A binder for this site has to cover exposed hydrophobic side chains while satisfying the charges and backbone groups that lie among them. The target, UPF0235 protein J4N95_00265 from a Chloroflexota bacterium, presents this mixture on helices and their adjoining loops, and the binder is a 113-residue nanobody. All structures and binding outcomes here are computed predictions, with no experiment behind them.

Target sequence: MRYYRATVRAATAHIATGAGLEARIRVRLTPRSARNEITGWRDGLLRVRVTAPPVDGKANAALEQLVANTLGVRKSAVSVVSGARGREKTITIEGYSKDEVHDLLGRADT

Starting nanobody: DVQLQASGGGSVQAGGSLRLSCVASQNISSFSSIGWYRQVPGSQRERVALIIQGRIFYAGSVEGRFTISRDNAKNSIYLQMNNLKPEDSAVYYCRAVSGDIYWGQGTQVTVSS

In silico complex, binder last:
């Protein structure tokens, strides 16, 4: 049984990976939008809009920050890990299972 | 720096009730997320109940039987577990998120038929 002592050291927070919780999800990112928002799931992709332009990693950083803010975790817990050709990306999210993220980040489209 | 102390586990017969408690070392109103997870040997921890930014989420298997709540004055998070079933047997962990993710120690719940 593992108990993780809470500390001010932010780097030890990814020790949640020792508990085995990580989600890998696909995202369709729309940059240069009017607002930052997560609009829901469609065709297995999380649809996300960000105001940031798609240059110098700015849109990816905004995606990471928006997802992290929505889940209440630090930005470093959310990472774009698969190359963004166009607008489809893969992100990882520490501390949540995939099913959990699906429930927490939105409504399924029908 | 967040410490979480979970308690209230035990053995009950099916149909019984237990109330789990988790006391935080700091003001729980500052947490973006608080919740309860459970784990059986050989499996990943699974969400039981979660409060995240004012919204409450339950695992489908416990909805209608379990209730998460909090008492900010006591820095405490609770899980009321009613109509317990043998499949609810697990180690239960409280969890808090405040930028970083923090876990309490487990408390064993055992439900016998």
């Amino acid at each position: 049984m593992r108990y993780y002592r809470a500390t001010v050291r932010a780097a030890t927070a990814h020790i949640a990976t020792g508990a085995g919780l990580e989600a890998r999800i696909r995202v369709r990112l729309t940059p240069r939008s009017a607002r930052n928002e997560i609009t829901g799931w469609r065709d297995g992709l999380l649809r996300v809009r960000v105001t940031a332009p798609p240059v110098d990693g700015k849109a990816n950083a905004a995606l990471e920050q928006l997802v992290a803010n929505t889940l209440g975790v630090r930005k470093s817990a959310v990472s774009v890990v698969s190359g963004a050709r166009g607008r489809e990306k893969t992100i990882t999210i520490e501390g949540y299972s995939k099913d959990e993220v699906h429930d927490l980040l939105g409504r399924a489209d029908t | 720096d967040v410490q979480l102390q979970a308690s209230g586990g035990g053995s009950v017969q099916a149909g019984g009730s237990l109330r789990l408690s988790c006391v935080a070392s700091q003001n729980i109103s500052s947490f973006s997320s608080i919740g309860w997870y459970r784990q059986v040997p050989g499996s990943q921890r699974e969400r039981v109940a979660l409060i995240i930014q004012g919204r409450i989420f339950y695992a489908g298997s416990v909805e209608g039987r379990f209730t998460i709540s909090r008492d900010n004055a006591k820095n405490s998070i609770y899980l009321q577990m009613n109509n317990l079933k043998p499949e609810d047997s697990a180690v239960y962990y409280c969890r808090a998120v405040s930028g970083d993710i923090y876990w309490g120690q487990g408390t064993q719940v055992t439900v016998s038929s």

Numbering runs sequentially along each chain and follows no antibody scheme. In the starting model, the binder's CDR2 lays L50 and F57 against target L104, and I52 against target L71. CDR1 meets target G72, while CDR3 reaches target V73, R74, G95 and Y96. The framework takes part too: binder Y37 and R47 engage target E100 and D103, and binder Q44 and W103 rest on target L21. Each variant is made from, and compared with, the best design so far, called the parent sequence.

Bearing the V97L swap in CDR3, the binder is predicted to bind far less strongly. Valine rests on target V73, whereas leucine also reaches G72 and Y96. The binder shifts, however, and its R95 loses a hydrogen bond to target Y96. The longer side chain probably makes room for itself at its neighbors' expense.

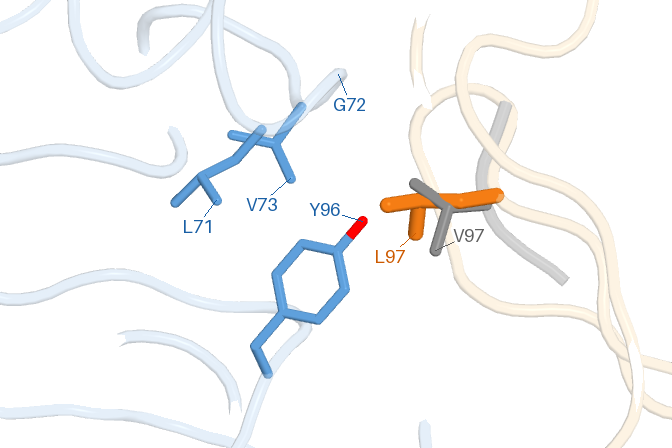
V97L beside target L71, G72, V73 and Y96, with the old side chain gray, the new one orange and target residues blue. These views use one predicted model apiece and draw its polar contacts as dashes; the text counts only contacts that most of the models share.

With F57S in CDR2, the binder likely ranks alongside the parent sequence, which is retained. Serine only grazes target L104, where the ring had packed, but binder I52 meets that leucine in the shifted pose. One hydrophobic contact may be compensating for another.

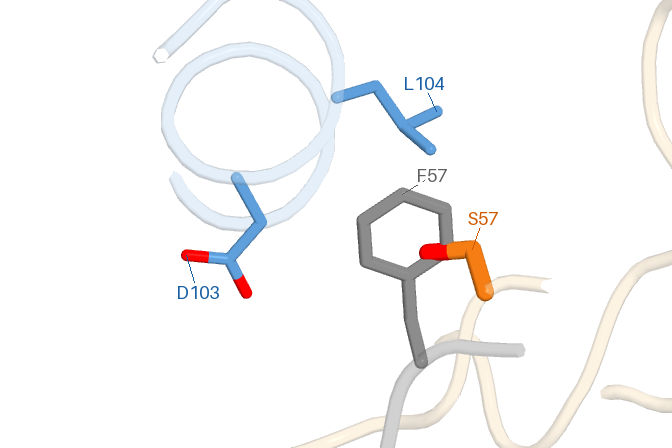
F57S beside target D103 and L104.

The L50F/Y102S variant underperforms the parent sequence by a wide predicted margin. In the parent, L50 of CDR2 lies against target L104, and Y102 of CDR3 has no lasting target contact. The variant cannot be placed reliably, so contacts do not explain the loss or assign it to either swap.

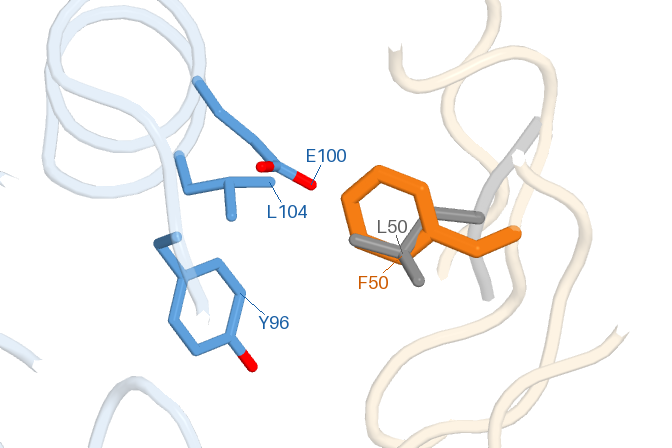
L50F laid onto the parent's pose, near target Y96, E100 and L104.

G99Q in CDR3 is expected to make the nanobody bind worse. Glycine makes a main-chain hydrogen bond with the backbone of target R74, while glutamine hardly reaches that residue. Glycine allows close approach and unusual backbone angles, and this loop may depend on either.

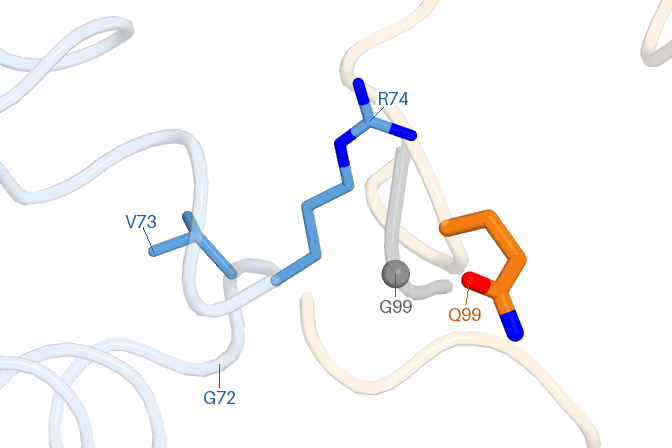
G99Q beside target G72, V73 and R74.

S33R in CDR1 is computed to be strongly unfavorable. Serine only brushes target Y96, while arginine hydrogen-bonds to the backbone of target T70 and L71 and lies against L71 and G72. Yet the pose moves, and binder S32 loses its hold on G72. Attractive new contacts apparently cannot repay the rearrangement needed to fit so large a residue.

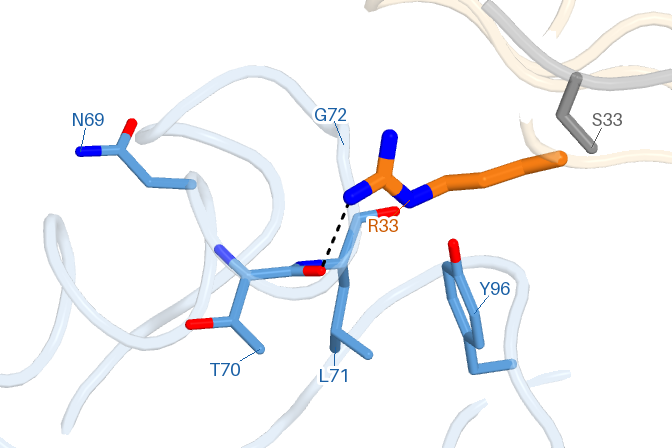
S33R among target N69, T70, L71, G72 and Y96.

Bearing S32A in CDR1, the binder is predicted to bind more strongly. Alanine gives up serine's hydrogen bond to the backbone of target G72 but still sits against that residue. As the pose adjusts, binder G99 gains a main-chain hydrogen bond with G72, binder D100 settles against target R74, and binder I52 reaches target L104. A hydroxyl must shed water to form an interface bond, so removing it may cost little while allowing better seating. This variant becomes the parent sequence.

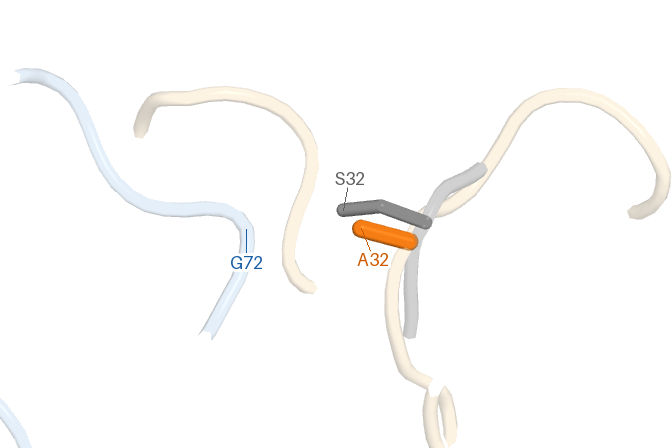
S32A beside target G72.

With R95G in CDR3, the binder likely ranks far below the new parent sequence. Arginine hydrogen-bonds to the backbone of target G95 and lies along Y96. Glycine keeps no stable contact, and the nanobody adopts a different pose, suggesting that the arginine helps fix its orientation.

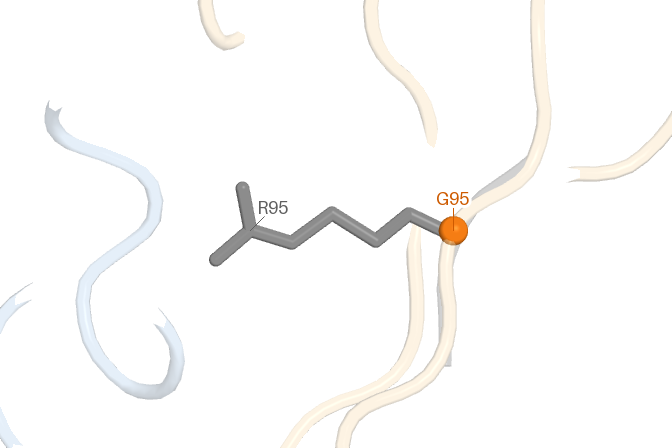
R95G with the old binder laid onto the new pose and no target residue close enough to draw.

The CDR3 pair G99R/D100E falls far short of the parent sequence in the prediction. Binder G99 had bonded to the backbone of target G72 and R74, and binder D100 had formed a salt bridge with R74. No dependable pose emerges. Losing glycine and placing a positive charge near R74 could both hurt, though the longer acid may contribute too.

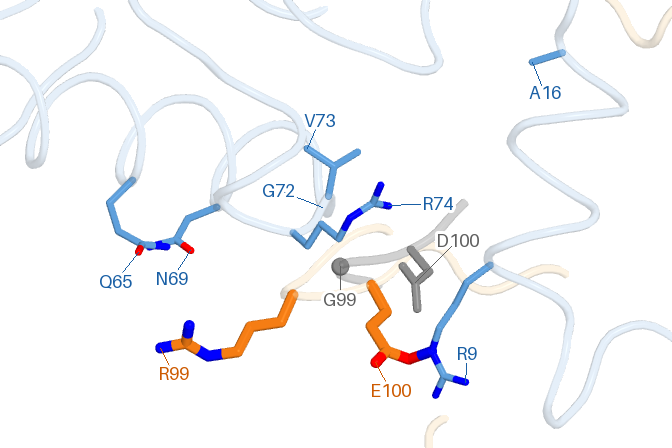
G99R/D100E with nearby target residues, including G72, V73 and R74.

D100L/I101T, also in CDR3, makes modelled binding much worse. Leucine still touches target R74 but cannot form aspartate's salt bridge. Threonine abandons isoleucine's contacts with target V73 and G95 and merely skims A16, while binder Q44 and W103 leave target L21. Charge pairing and hydrophobic packing go together, so their costs cannot be separated.

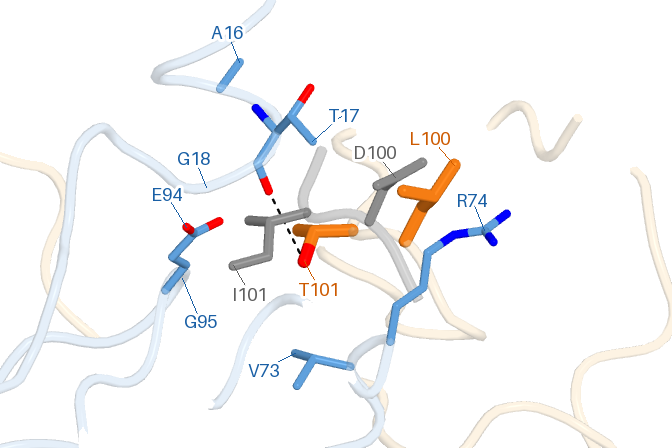
D100L/I101T with nearby target residues, including A16, V73, R74 and G95.

R55Y in CDR2 is predicted to be unfavorable. Arginine lies at the edge of contact with target L104, and tyrosine finds no consistent partner. Contacts appear elsewhere, including binder F57 against target R107, so the contacts do not readily explain the decline.

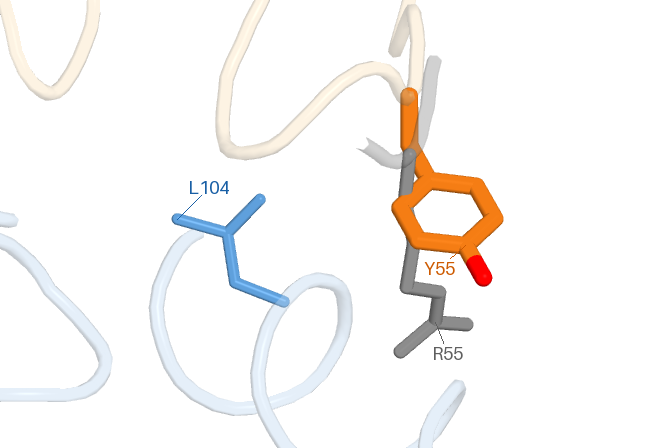
R55Y near target L104.

Bearing R95L/G99K in CDR3, the binder is expected to bind far less strongly. The original residues hydrogen-bond to the target backbone at G95, G72 and R74, and the variant has no trustworthy pose. Neither swap is isolated, but the result agrees with the earlier losses at each position.

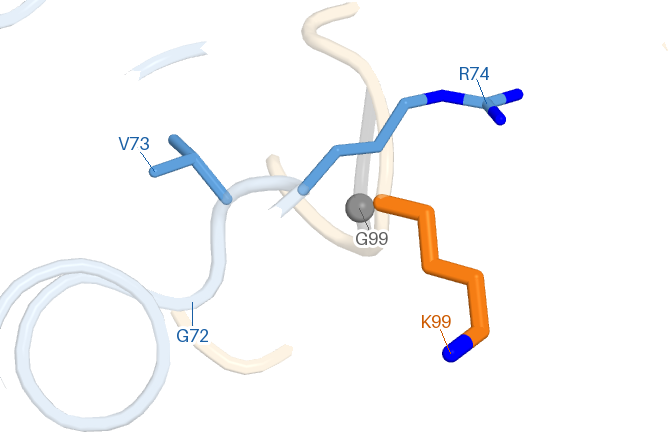
G99K laid onto the parent's pose, beside target G72, V73 and R74.

With I101P in CDR3, the binder likely ranks far below the parent sequence. Proline loses isoleucine's packing against target V73 and G95, and binder Q44 and W103 again part from target L21. Its ring restricts the backbone and offers less reach, which may unsettle the adjoining framework despite new hydrogen bonds elsewhere.

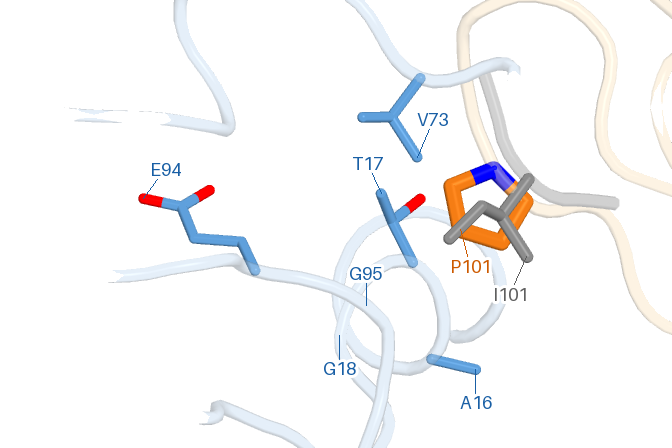
I101P with nearby target residues, including V73, E94 and G95.

The CDR2 variant F57Q is predicted to underperform the parent sequence. Glutamine scarcely meets target L104, which the ring had covered, and packing is also lost between binder D100 and target R74 and between binder W103 and target L21. Since serine was tolerated in the starting design, ring loss alone is an incomplete explanation. One possibility is that binder I52, already on L104 in this parent, has no further compensation to offer.

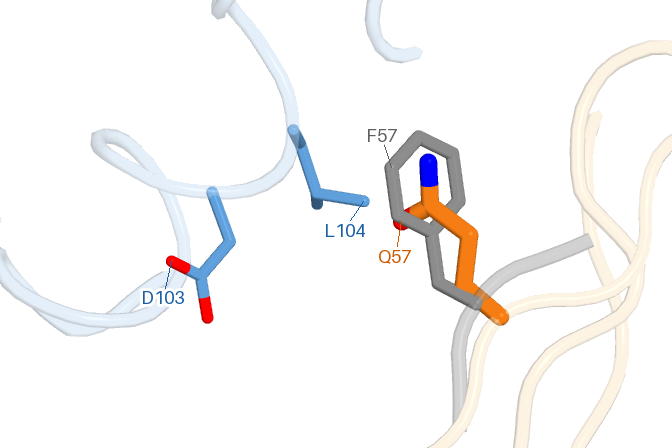
F57Q beside target D103 and L104.

I52F/R55Y in CDR2 makes the nanobody bind better in the model. Phenylalanine keeps isoleucine's contacts with target L71 and L104 and extends to T70 and A108. Tyrosine lies against target R107, where arginine had only grazed L104. In the shifted pose, binder Q53 moves its hydrogen bond from the backbone of target N69 to that of D109, while binder V97 and I101 ease away from target V73.

R55Y alone was unfavorable in this same parent, so I52F makes the difference when tyrosine is present, plausibly by spanning the hydrophobic surface between two helices. Whether it would help alone is untested. Both swaps join S32A in the parent sequence.

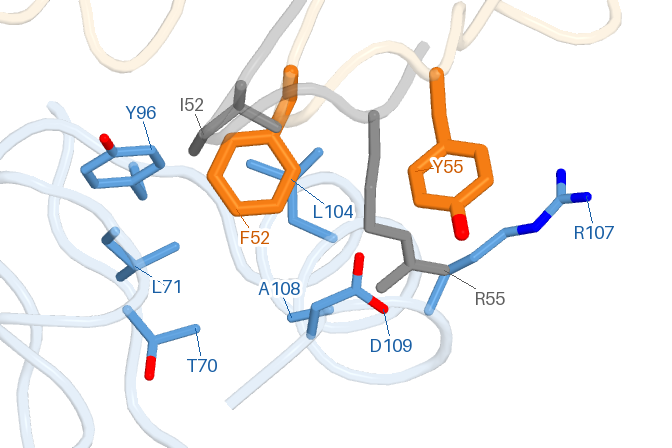
I52F/R55Y with nearby target residues, including T70, L71, L104, R107 and A108.

A32W/I101T, spanning CDR1 and CDR3, is computed to be strongly unfavorable. Tryptophan spreads beyond alanine's contact with target G72 onto T70 and L71, bonding to the T70 backbone, while binder F52 loses T70 and A108. Threonine gives up isoleucine's contact with target G95. The two aromatic side chains may compete for space, but I101T could also account for the loss.

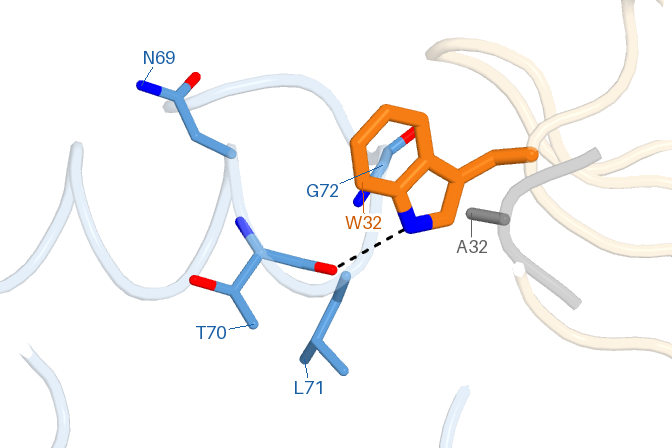
A32W beside target N69, T70, L71 and G72.

Bearing A32N/F57R in CDR1 and CDR2, the binder is predicted to bind less strongly. Asparagine preserves the contact with target G72. The phenylalanine had covered target D103, L104 and R107, whereas arginine only skims the first two, and binder F52 and Q53 withdraw from target A108. A positive charge may sit poorly near R107, though the swaps are not tested separately.

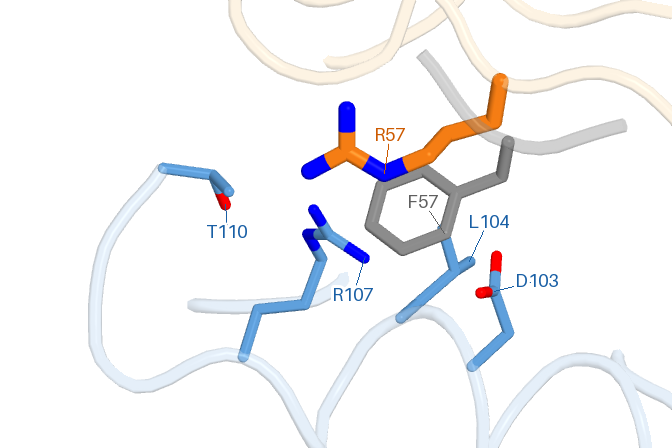
F57R near target D103, L104, R107 and T110.

With V97F in CDR3, the binder likely ranks far below the parent sequence. Valine here lightly touches target L71, G72, V73 and Y96, and the variant yields no reliable placement. Taken with V97L, this suggests an enclosed space with little room for a larger side chain.

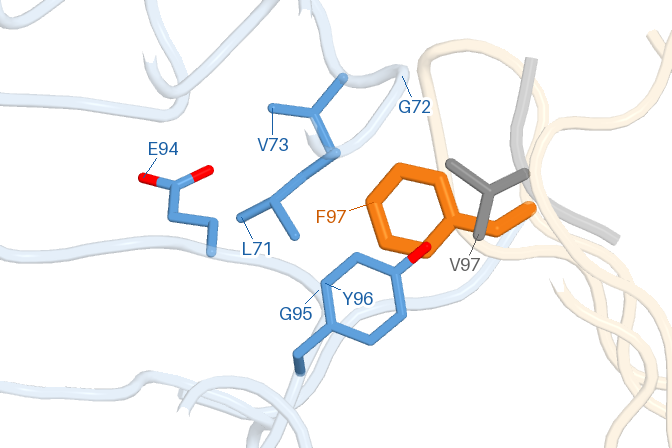
V97F with nearby target residues, including L71, G72, V73 and Y96.

The best design overall is S32A/I52F/R55Y, which has a confidently modelled interface and is predicted to bind far better than the starting nanobody.

Final sequence: DVQLQASGGGSVQAGGSLRLSCVASQNISSFASIGWYRQVPGSQRERVALIFQGYIFYAGSVEGRFTISRDNAKNSIYLQMNNLKPEDSAVYYCRAVSGDIYWGQGTQVTVSS

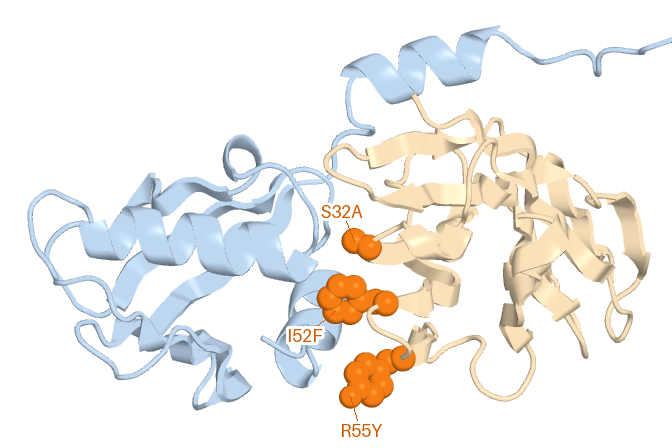
The final complex, with the target pale blue, the binder pale orange and side chains that differ from the start as orange spheres.

For this target, the predictions favor a hydrophobic, aromatic CDR2 over target L71, L104 and R107, formed by binder L50, F57 and the F52/Y55 pair. In CDR3 they favor arginine at 95 to reach the target's G95 backbone and E100, glycine at 99 for main-chain hydrogen bonds, and isoleucine at 101 against target G95. Aspartate at 100 pairs with target R74, although its contribution is never isolated. The framework contacts, binder Y37 and R47 with target E100 and D103 and binder Q44 and W103 with target L21, are present in the final model but untested by swaps.

Around target G72, the predictions favor compact binder residues: alanine at 32, serine at 33 and valine at 97. They disfavor added bulk there, proline at 101, and the removal of CDR3's hydrogen bonds to the target backbone. A new contact appears to help only when the rest of the interface can accommodate it.